Interviewer: The target is a fimbrial-type adhesion domain-containing protein from an unclassified Pseudomonas: MNVKISTFPSIIEASSCNVDGDIIATMPRIEINRLPSVGAVAERTPFTIGMNCDSSIAVHMVITDALNPGNIGNVLTLSSDSEAMGVGYQILRDNSPINFGHASSIAGALNQFKIVSSTGGTGGRFLIPFDIQYQRTASSRPKTGTANAVAVFTMSYQ

The starting design is a 94-residue minibinder: MERYIDYDSDNYLAIYILPDGSAKVLYASKSVKGKVEEVRELAIKALKKLGKEEVLEKEDPEVIAQLYNGRLAVQYKDGDYIYVKNYIYEELKK

Folding the sequences together gives this model.
């Protein structure tokens, strides 16, 4: 079971960050009893986005559900060839699930959030931790099997 | 200069594993800061089990190991992708 995390290039190029490559996060297998009811979560699993930034910028991002770009909730859509049903993935920043929005580098885009207040006078290397977890979405018993999703992170440099 | 943006957890540990195999602490909550050396060793063990210990030999490798609530995540670059592999900490120790 994999979640692919891709980055989307910023539309603003004057000062920016060089974001590390795409991430393939392999989620642990879980038993359905770990998700006893709608909204139950399990297997919170960390990953980190690394980047090298120019000085004196604020860094924001928006996360897009690539398989359902209109989704502004916080649960990723599973790929159509996924076997699992009644579950999905949440992405967390600083203990809170993140709501998705359309890919945009424009300041103030819906559900855009700040990750770095200022890269400071020298800029440099930044490591931004996130988590992925399962969430039960259906009241009926979930179907087990493969569960794949894709998220795109789009940066906004302000 | 490297900056790690805060992770608000009582049981979270993150380290770099540097090319010489040593650990650089990125974040360590009080409850798990004593586990740095064991996490370093287990992350290297995980890379060996994956057949990926060569990623430490790269000119600028960035292997990140993260421990959270008994889950060990090992993150490494290989080819076009960054992989994150997850383990149950106690099972990996055996």
């Amino acid at each position: 079971m994999n979640v692919k995390i891709s980055t989307f290039p910023s539309i603003i190029e004057a000062s920016s960050c060089n974001v590390d490559g795409d991430i393939i996060a392999t989620m642990p297998r879980i038993e359905i009893n770990r998700l006893p009811s709608v909204g139950a979560v399990a297997e919170r699993t960390p990953f980190t986005i690394g980047m090298n930034c120019d000085s004196s910028i604020a860094v924001h991002m928006v996360i897009t559900d690539a398989l359902n770009p209109g989704n502004i909730g916080n649960v990723l859509t599973l790929s159509s060839d996924s076997e699992a049903m009644g579950v999905g993935y949440q992405i967390l920043r600083d203990n809170s699930p993140i709501n998705f929005g359309h890919a945009s580098s424009i300041a103030g885009a819906l559900n855009q959030f700040k990750i770095v207040s200022s890269t400071g006078g020298t800029g440099g290397r930044f490591l931004i931790p996130f988590d992925i977890q399962y969430q039960r979405t259906a009241s009926s018993r979930p179907k087990t099997g493969t569960a794949n999703a894709v998220a795109v992170f789009t940066m906004s440099y302000q | 200069m490297e900056r790690y943006i805060d992770y608000d957890s009582d049981n979270y540990l993150a380290i770099y594993i540097l090319p010489d195999g040593s650990a650089k602490v990125l974040y360590a909550s009080k409850s798990v800061k004593g586990k740095v050396e064991e996490v370093r060793e287990l992350a290297i063990k995980a890379l060996k089990k994956l057949g990926k210990e060569e990623v430490l030999e790269k000119e600028d490798p960035e292997v990140i190991a993260q421990l959270y609530n008994g889950r060990l995540a090992v993150q490494y670059k290989d080819g076009d992708y960054i992989y994150v592999k997850n383990y149950i900490y106690e099972e990996l120790k055996k």

How does it sit?

Designer: Its sixth strand pairs with the target's, binder I82 and V84 making backbone hydrogen bonds to target D22, I24 and T26. Neighboring strands cover target P46 and T48, while the binder's N-terminal region lies along target R125 to D131. Every structure and binding outcome here is a computer prediction, not a measurement.

Interviewer: What does I5->W/Y12->W do?

Designer: Binder I5 rests on target P129, which Y12 only grazes. The pair is disfavored by the calculation. W12 now meets P129 and binder Y7 reaches target D94, but W5 makes little contact, so its ring may fit poorly.

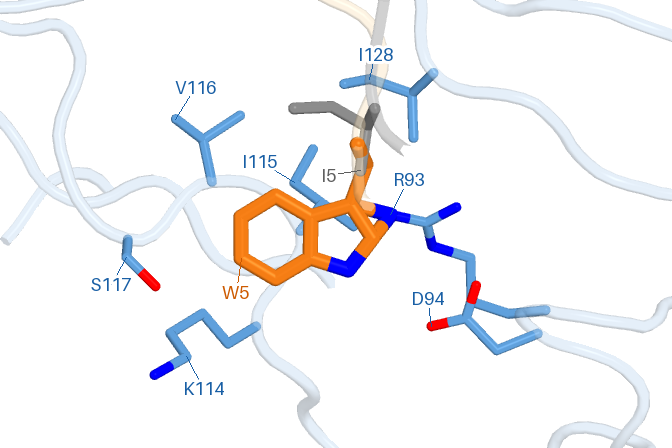
I5->W near target I115, V116 and I128, with the old side chain gray, the new one orange and target residues blue. Throughout, dashed lines are the polar contacts of just the one model drawn; only those that persist from model to model count as bonds in the text.

Interviewer: And E2->N/E62->Q/V84->I?

Designer: Binder E2 brushes target R125, E62 forms a salt bridge with it, and V84 lies against target A25 and F47. This is expected to be a much weaker binder, with no reliable placement. Losing the charge pair or crowding the paired strands could be responsible.

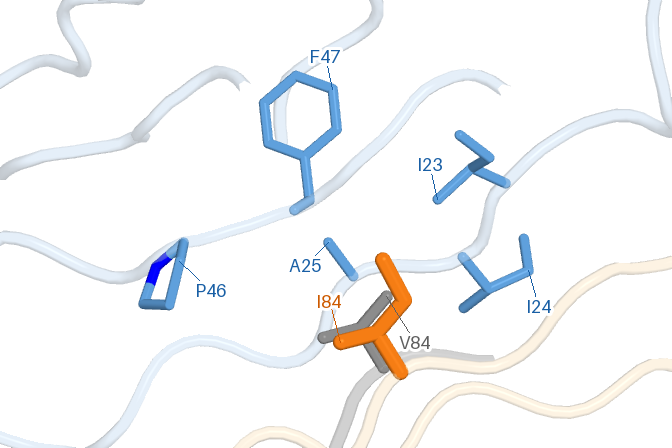
V84->I beside target A25, P46 and F47.

Interviewer: What about M1->Y/I82->M?

Designer: Binder M1 skims target R125, and I82 nestles against target D20, G21 and I23. The calculation strongly disfavors the step. Y1 stays peripheral. M82 keeps the backbone bonds but leaves D20 and G21, and binder E62 loses its salt bridge. Branched isoleucine may seat this corner better.

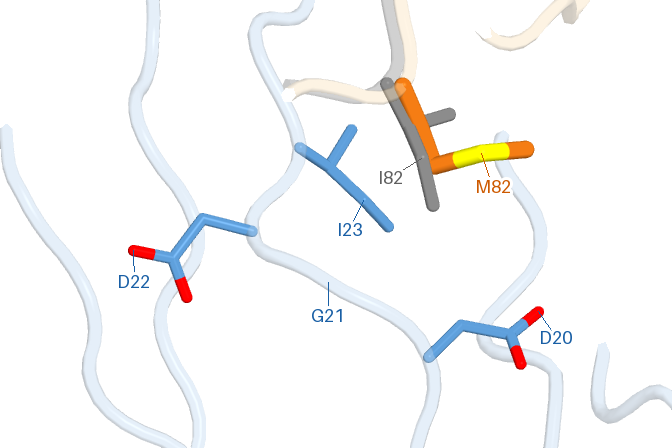
I82->M beside target D20, G21 and I23.

Interviewer: How about R71->K/Q75->R/I82->S?

Designer: Binder R71 pairs with target E43, Q75 hydrogen-bonds to the backbone of target T48, and I82 fills that corner. Together these are predicted to be very damaging, and no dependable pose emerges. Serine probably offers too little packing, but three contact sites change at once.

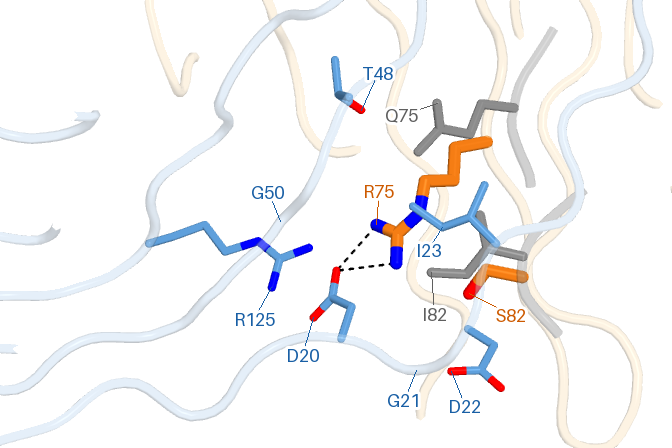
I82->S and Q75->R near target D20, I23, T48 and R125.

Interviewer: And R71->F/I82->M?

Designer: Besides pairing with target E43, binder R71 sits near the like-charged target R34, while I82 covers target D20, G21 and I23. A weaker binder is expected. F71 lies on target P28, E43 and T45 but cannot make a salt bridge. M82 again gives up D20 and G21, and binder E62 again loses its bridge, which casts suspicion on the methionine.

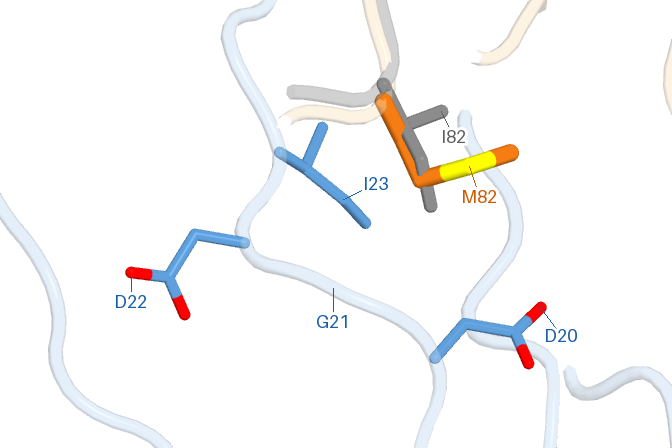
I82->M with target D20 through I23.

Interviewer: What happens with E62->Q/V84->Y?

Designer: Binder E62 bridges to target R125, and V84 is tucked against target A25 and F47. The step is heavily disfavored by the calculation, with no trustworthy pose. Tyrosine may be too bulky, although both V84 substitutions come with E62->Q, so their effects cannot be separated.

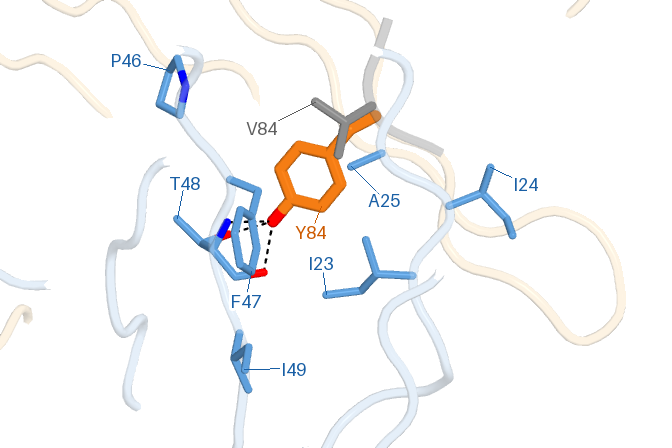
V84->Y near target A25, F47 and I49.

Interviewer: And Q75->D/Y83->R?

Designer: Binder Q75 bonds to target T48, and Y83 leans on target I24. The pair is predicted to be severely damaging, leaving the placement uncertain. Aspartate is shorter and lacks glutamine's hydrogen-bond donor, while arginine may cover I24 less well than a ring.

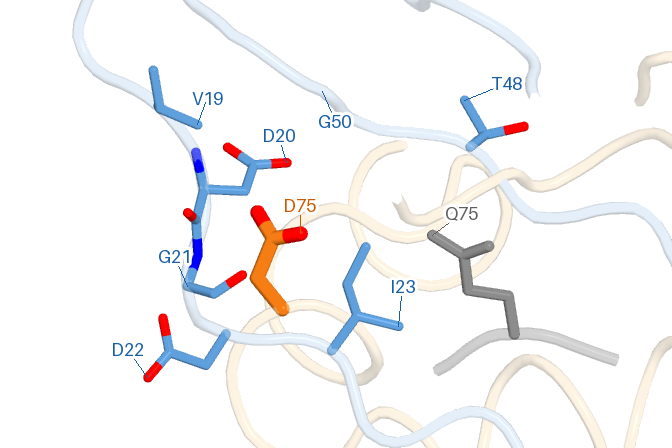
Q75->D, overlaid on the earlier design's pose, near target D20, I23 and T48.

Interviewer: What does Y68->P/K85->I do?

Designer: Binder Y68 covers target R44 and P46, and K85 just reaches target T26. This is expected to be a far weaker binder, without a convincing pose. Proline lacks a backbone NH and plausibly disrupts the binder's fourth strand.

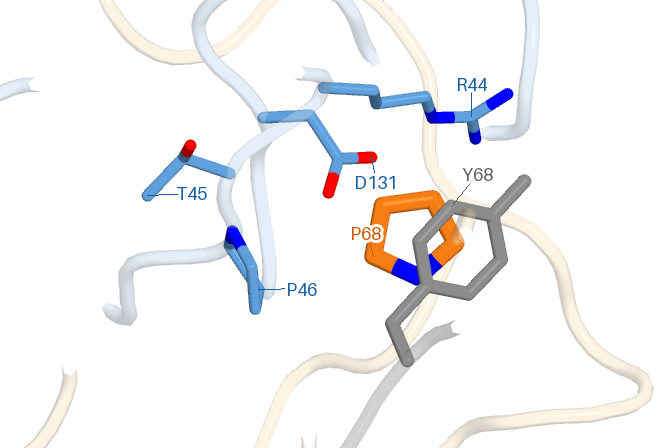
Y68->P, overlaid on the earlier design's pose, near target R44, T45 and P46.

Interviewer: And I5->M/Y68->W?

Designer: Binder I5 contacts target P129, and Y68 spans target R44 and P46. The calculation disfavors this. M5 shifts to target V116, W68 keeps only R44, and binder N86 loses its bond to target T26. Uncovering the two prolines may cost useful nonpolar contact.

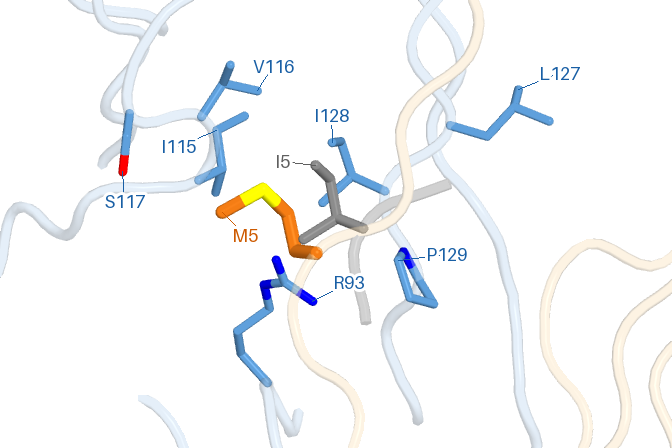
I5->M near target V116, I128 and P129.

Interviewer: What about Y16->F/E62->L/I64->R?

Designer: Binder Y16 rests on target L127, E62 pairs with target R125 close to D20, and I64 grazes target T48. Much weaker binding is predicted. F16 touches R125 and L127, L62 meets D20, and R64 reaches L127 and forms a salt bridge with D20. But R64 also approaches R125, now without its acidic partner, so repulsion may outweigh the gains.

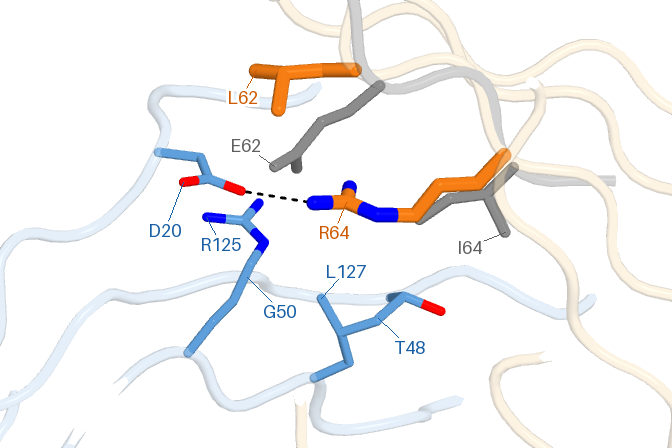
I64->R and E62->L near target D20, R125 and L127.

Interviewer: And Y7->N/E62->D?

Designer: Binder Y7 lies on target P129 and hydrogen-bonds to target R44 and D131, while E62 bridges to R125. The step is predicted to be damaging. D62 preserves the bridge, whereas N7 only skims target D94 and D131, making the lost tyrosine the likelier cause.

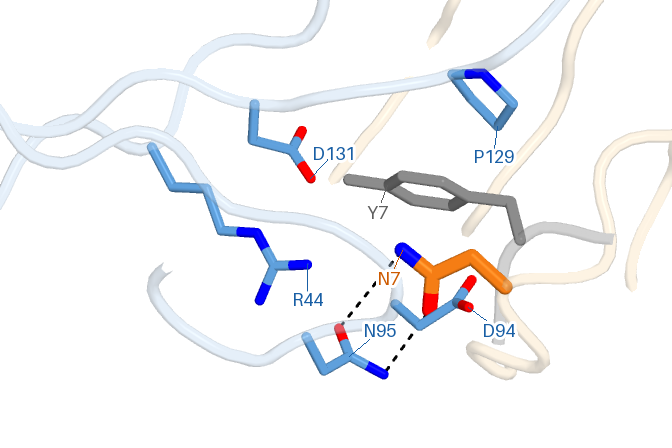
Y7->N near target R44, P129 and D131.

Interviewer: How about Y81->N/N86->S?

Designer: Binder Y81 touches target D22 and I24, and N86 bonds to target T26 while contacting P28 and T45. The pair is favored by the calculation and becomes the parent sequence. N81 retains I24, and S86 retains P28 and T45. Binder Q66 gains target F47, and K85 settles on T26. Smaller side chains may let the strands seat better.

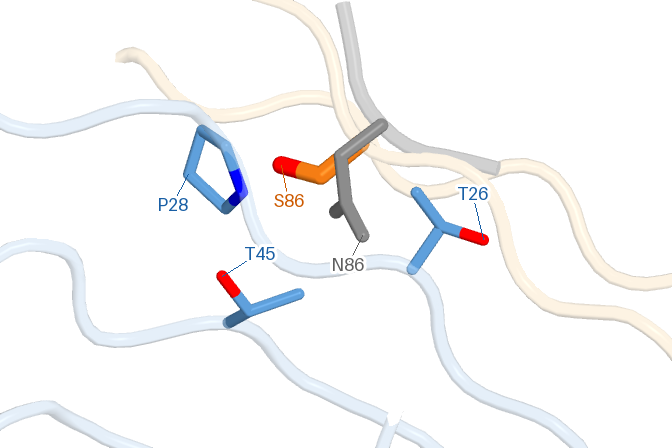
N86->S beside target T26, P28 and T45.

Interviewer: And G70->D/K85->E?

Designer: Binder G70 has no lasting target contact, and K85 now lies on target T26. This is expected to be a stronger binder, so both substitutions join the parent sequence. D70 stays out of contact, E85 only brushes T26, and binder R71 gains target T45. The contacts do little to explain the improvement.

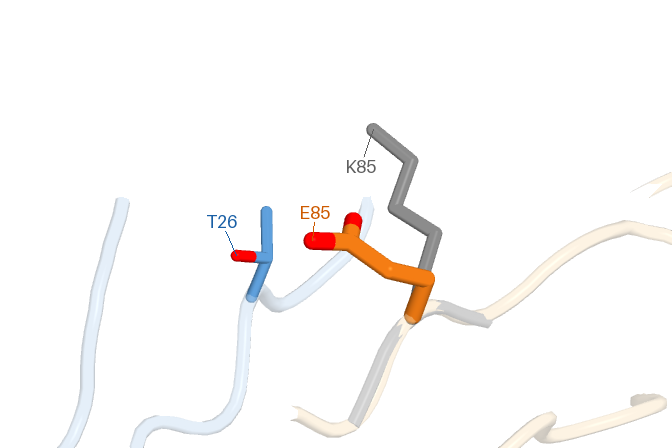
K85->E beside target T26.

Interviewer: What does Y7->F/S86->D do?

Designer: In this parent, binder Y7 covers target P129 and bonds to D131, and S86 bonds to the backbone of target T26. The calculation strongly disfavors the pair, and no reliable pose results. Phenylalanine lacks the bonding hydroxyl, and aspartate brings a charge against the target's backbone. Either could matter.

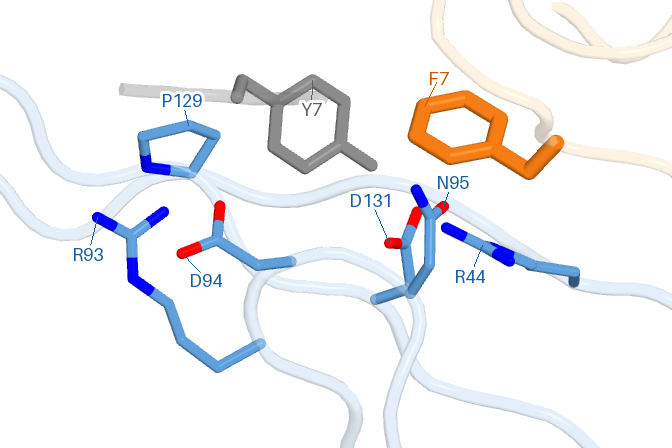
Y7->F, overlaid on the earlier design's pose, near target R44, P129 and D131.

Interviewer: And R3->K/Y16->K/Y68->I?

Designer: Binder R3 pairs through its backbone with target R125 and L127, touches F126 and bonds to G123. Y16 rests on L127, and Y68 covers target R44 and P46, bonding to R44. The step is predicted to be advantageous and gives the new parent sequence. K3 keeps the pairing and F126, and I68 keeps R44 and P46, though both lose a hydrogen bond. K16 leaves the interface, and binder Y12 loses P46. Isoleucine suits strands, which may help, but the contacts do not explain the gain.

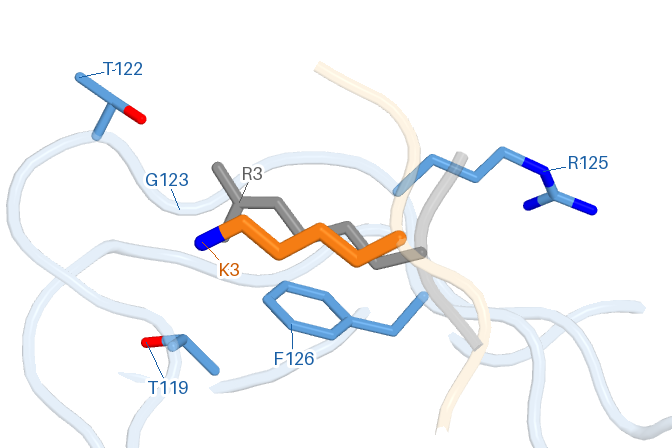
R3->K near target G123, R125 and F126.

Interviewer: What about A73->L/D80->S?

Designer: Binder A73 sits against target P46, and D80 grazes target G21 and D22. A far weaker binder is expected, with no credible placement. There may be no room for leucine over P46, though the serine could contribute.

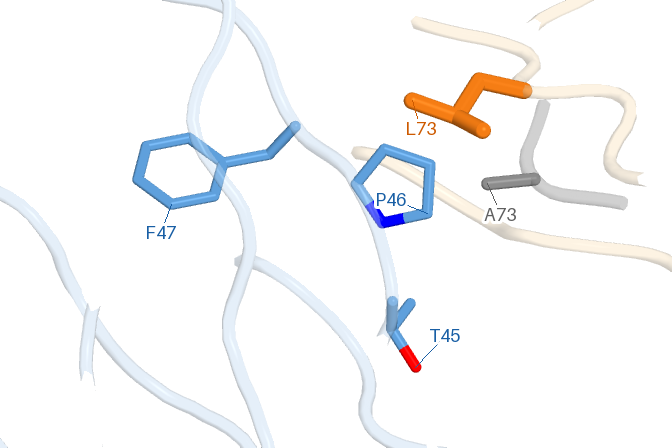
A73->L beside target T45, P46 and F47.

Interviewer: Which design comes out best overall?

Designer: The one carrying R3->K/Y16->K/Y68->I/G70->D/Y81->N/K85->E/N86->S. It is expected to be a much stronger binder than the start, with a confidently predicted interface: MEKYIDYDSDNYLAIKILPDGSAKVLYASKSVKGKVEEVRELAIKALKKLGKEEVLEKEDPEVIAQLINDRLAVQYKDGDNIYVESYIYEELKK

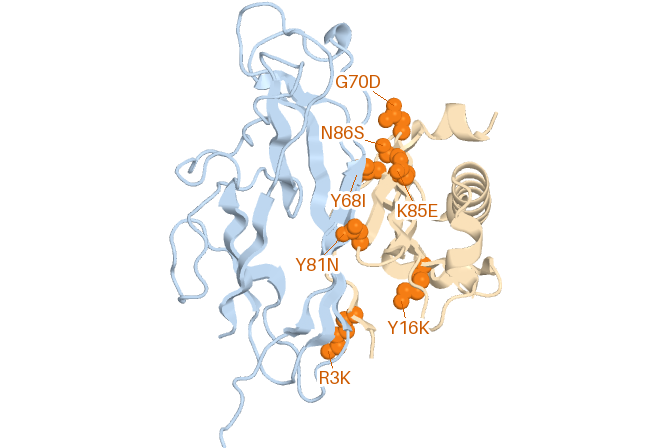
The final complex, with the target pale blue, the binder pale orange and side chains that differ from the start as orange spheres.

Interviewer: So what does this target want?

Designer: The predictions favor backbone pairing on two fronts: binder I82 and V84 along target D22 to T26, and the binder's first residues along target R125 to L127. They favor isoleucine at binder position 82, valine at 84, little bulk at 73, and a side chain at 68, such as isoleucine, that covers both target R44 and P46.

The favored polar contacts are binder Y7 with target D131, Q66 and Q75 with target T48, an acid at 62 facing target R125, and R71 facing target E43. Smaller polar residues appear to suit binder positions 81 and 86.

The calculation disfavors variants that enlarge binder 73 or 84, replace I82 or Y7, neutralize 62, or put proline at 68. Every step combines substitutions, so each preference for a single position remains an inference.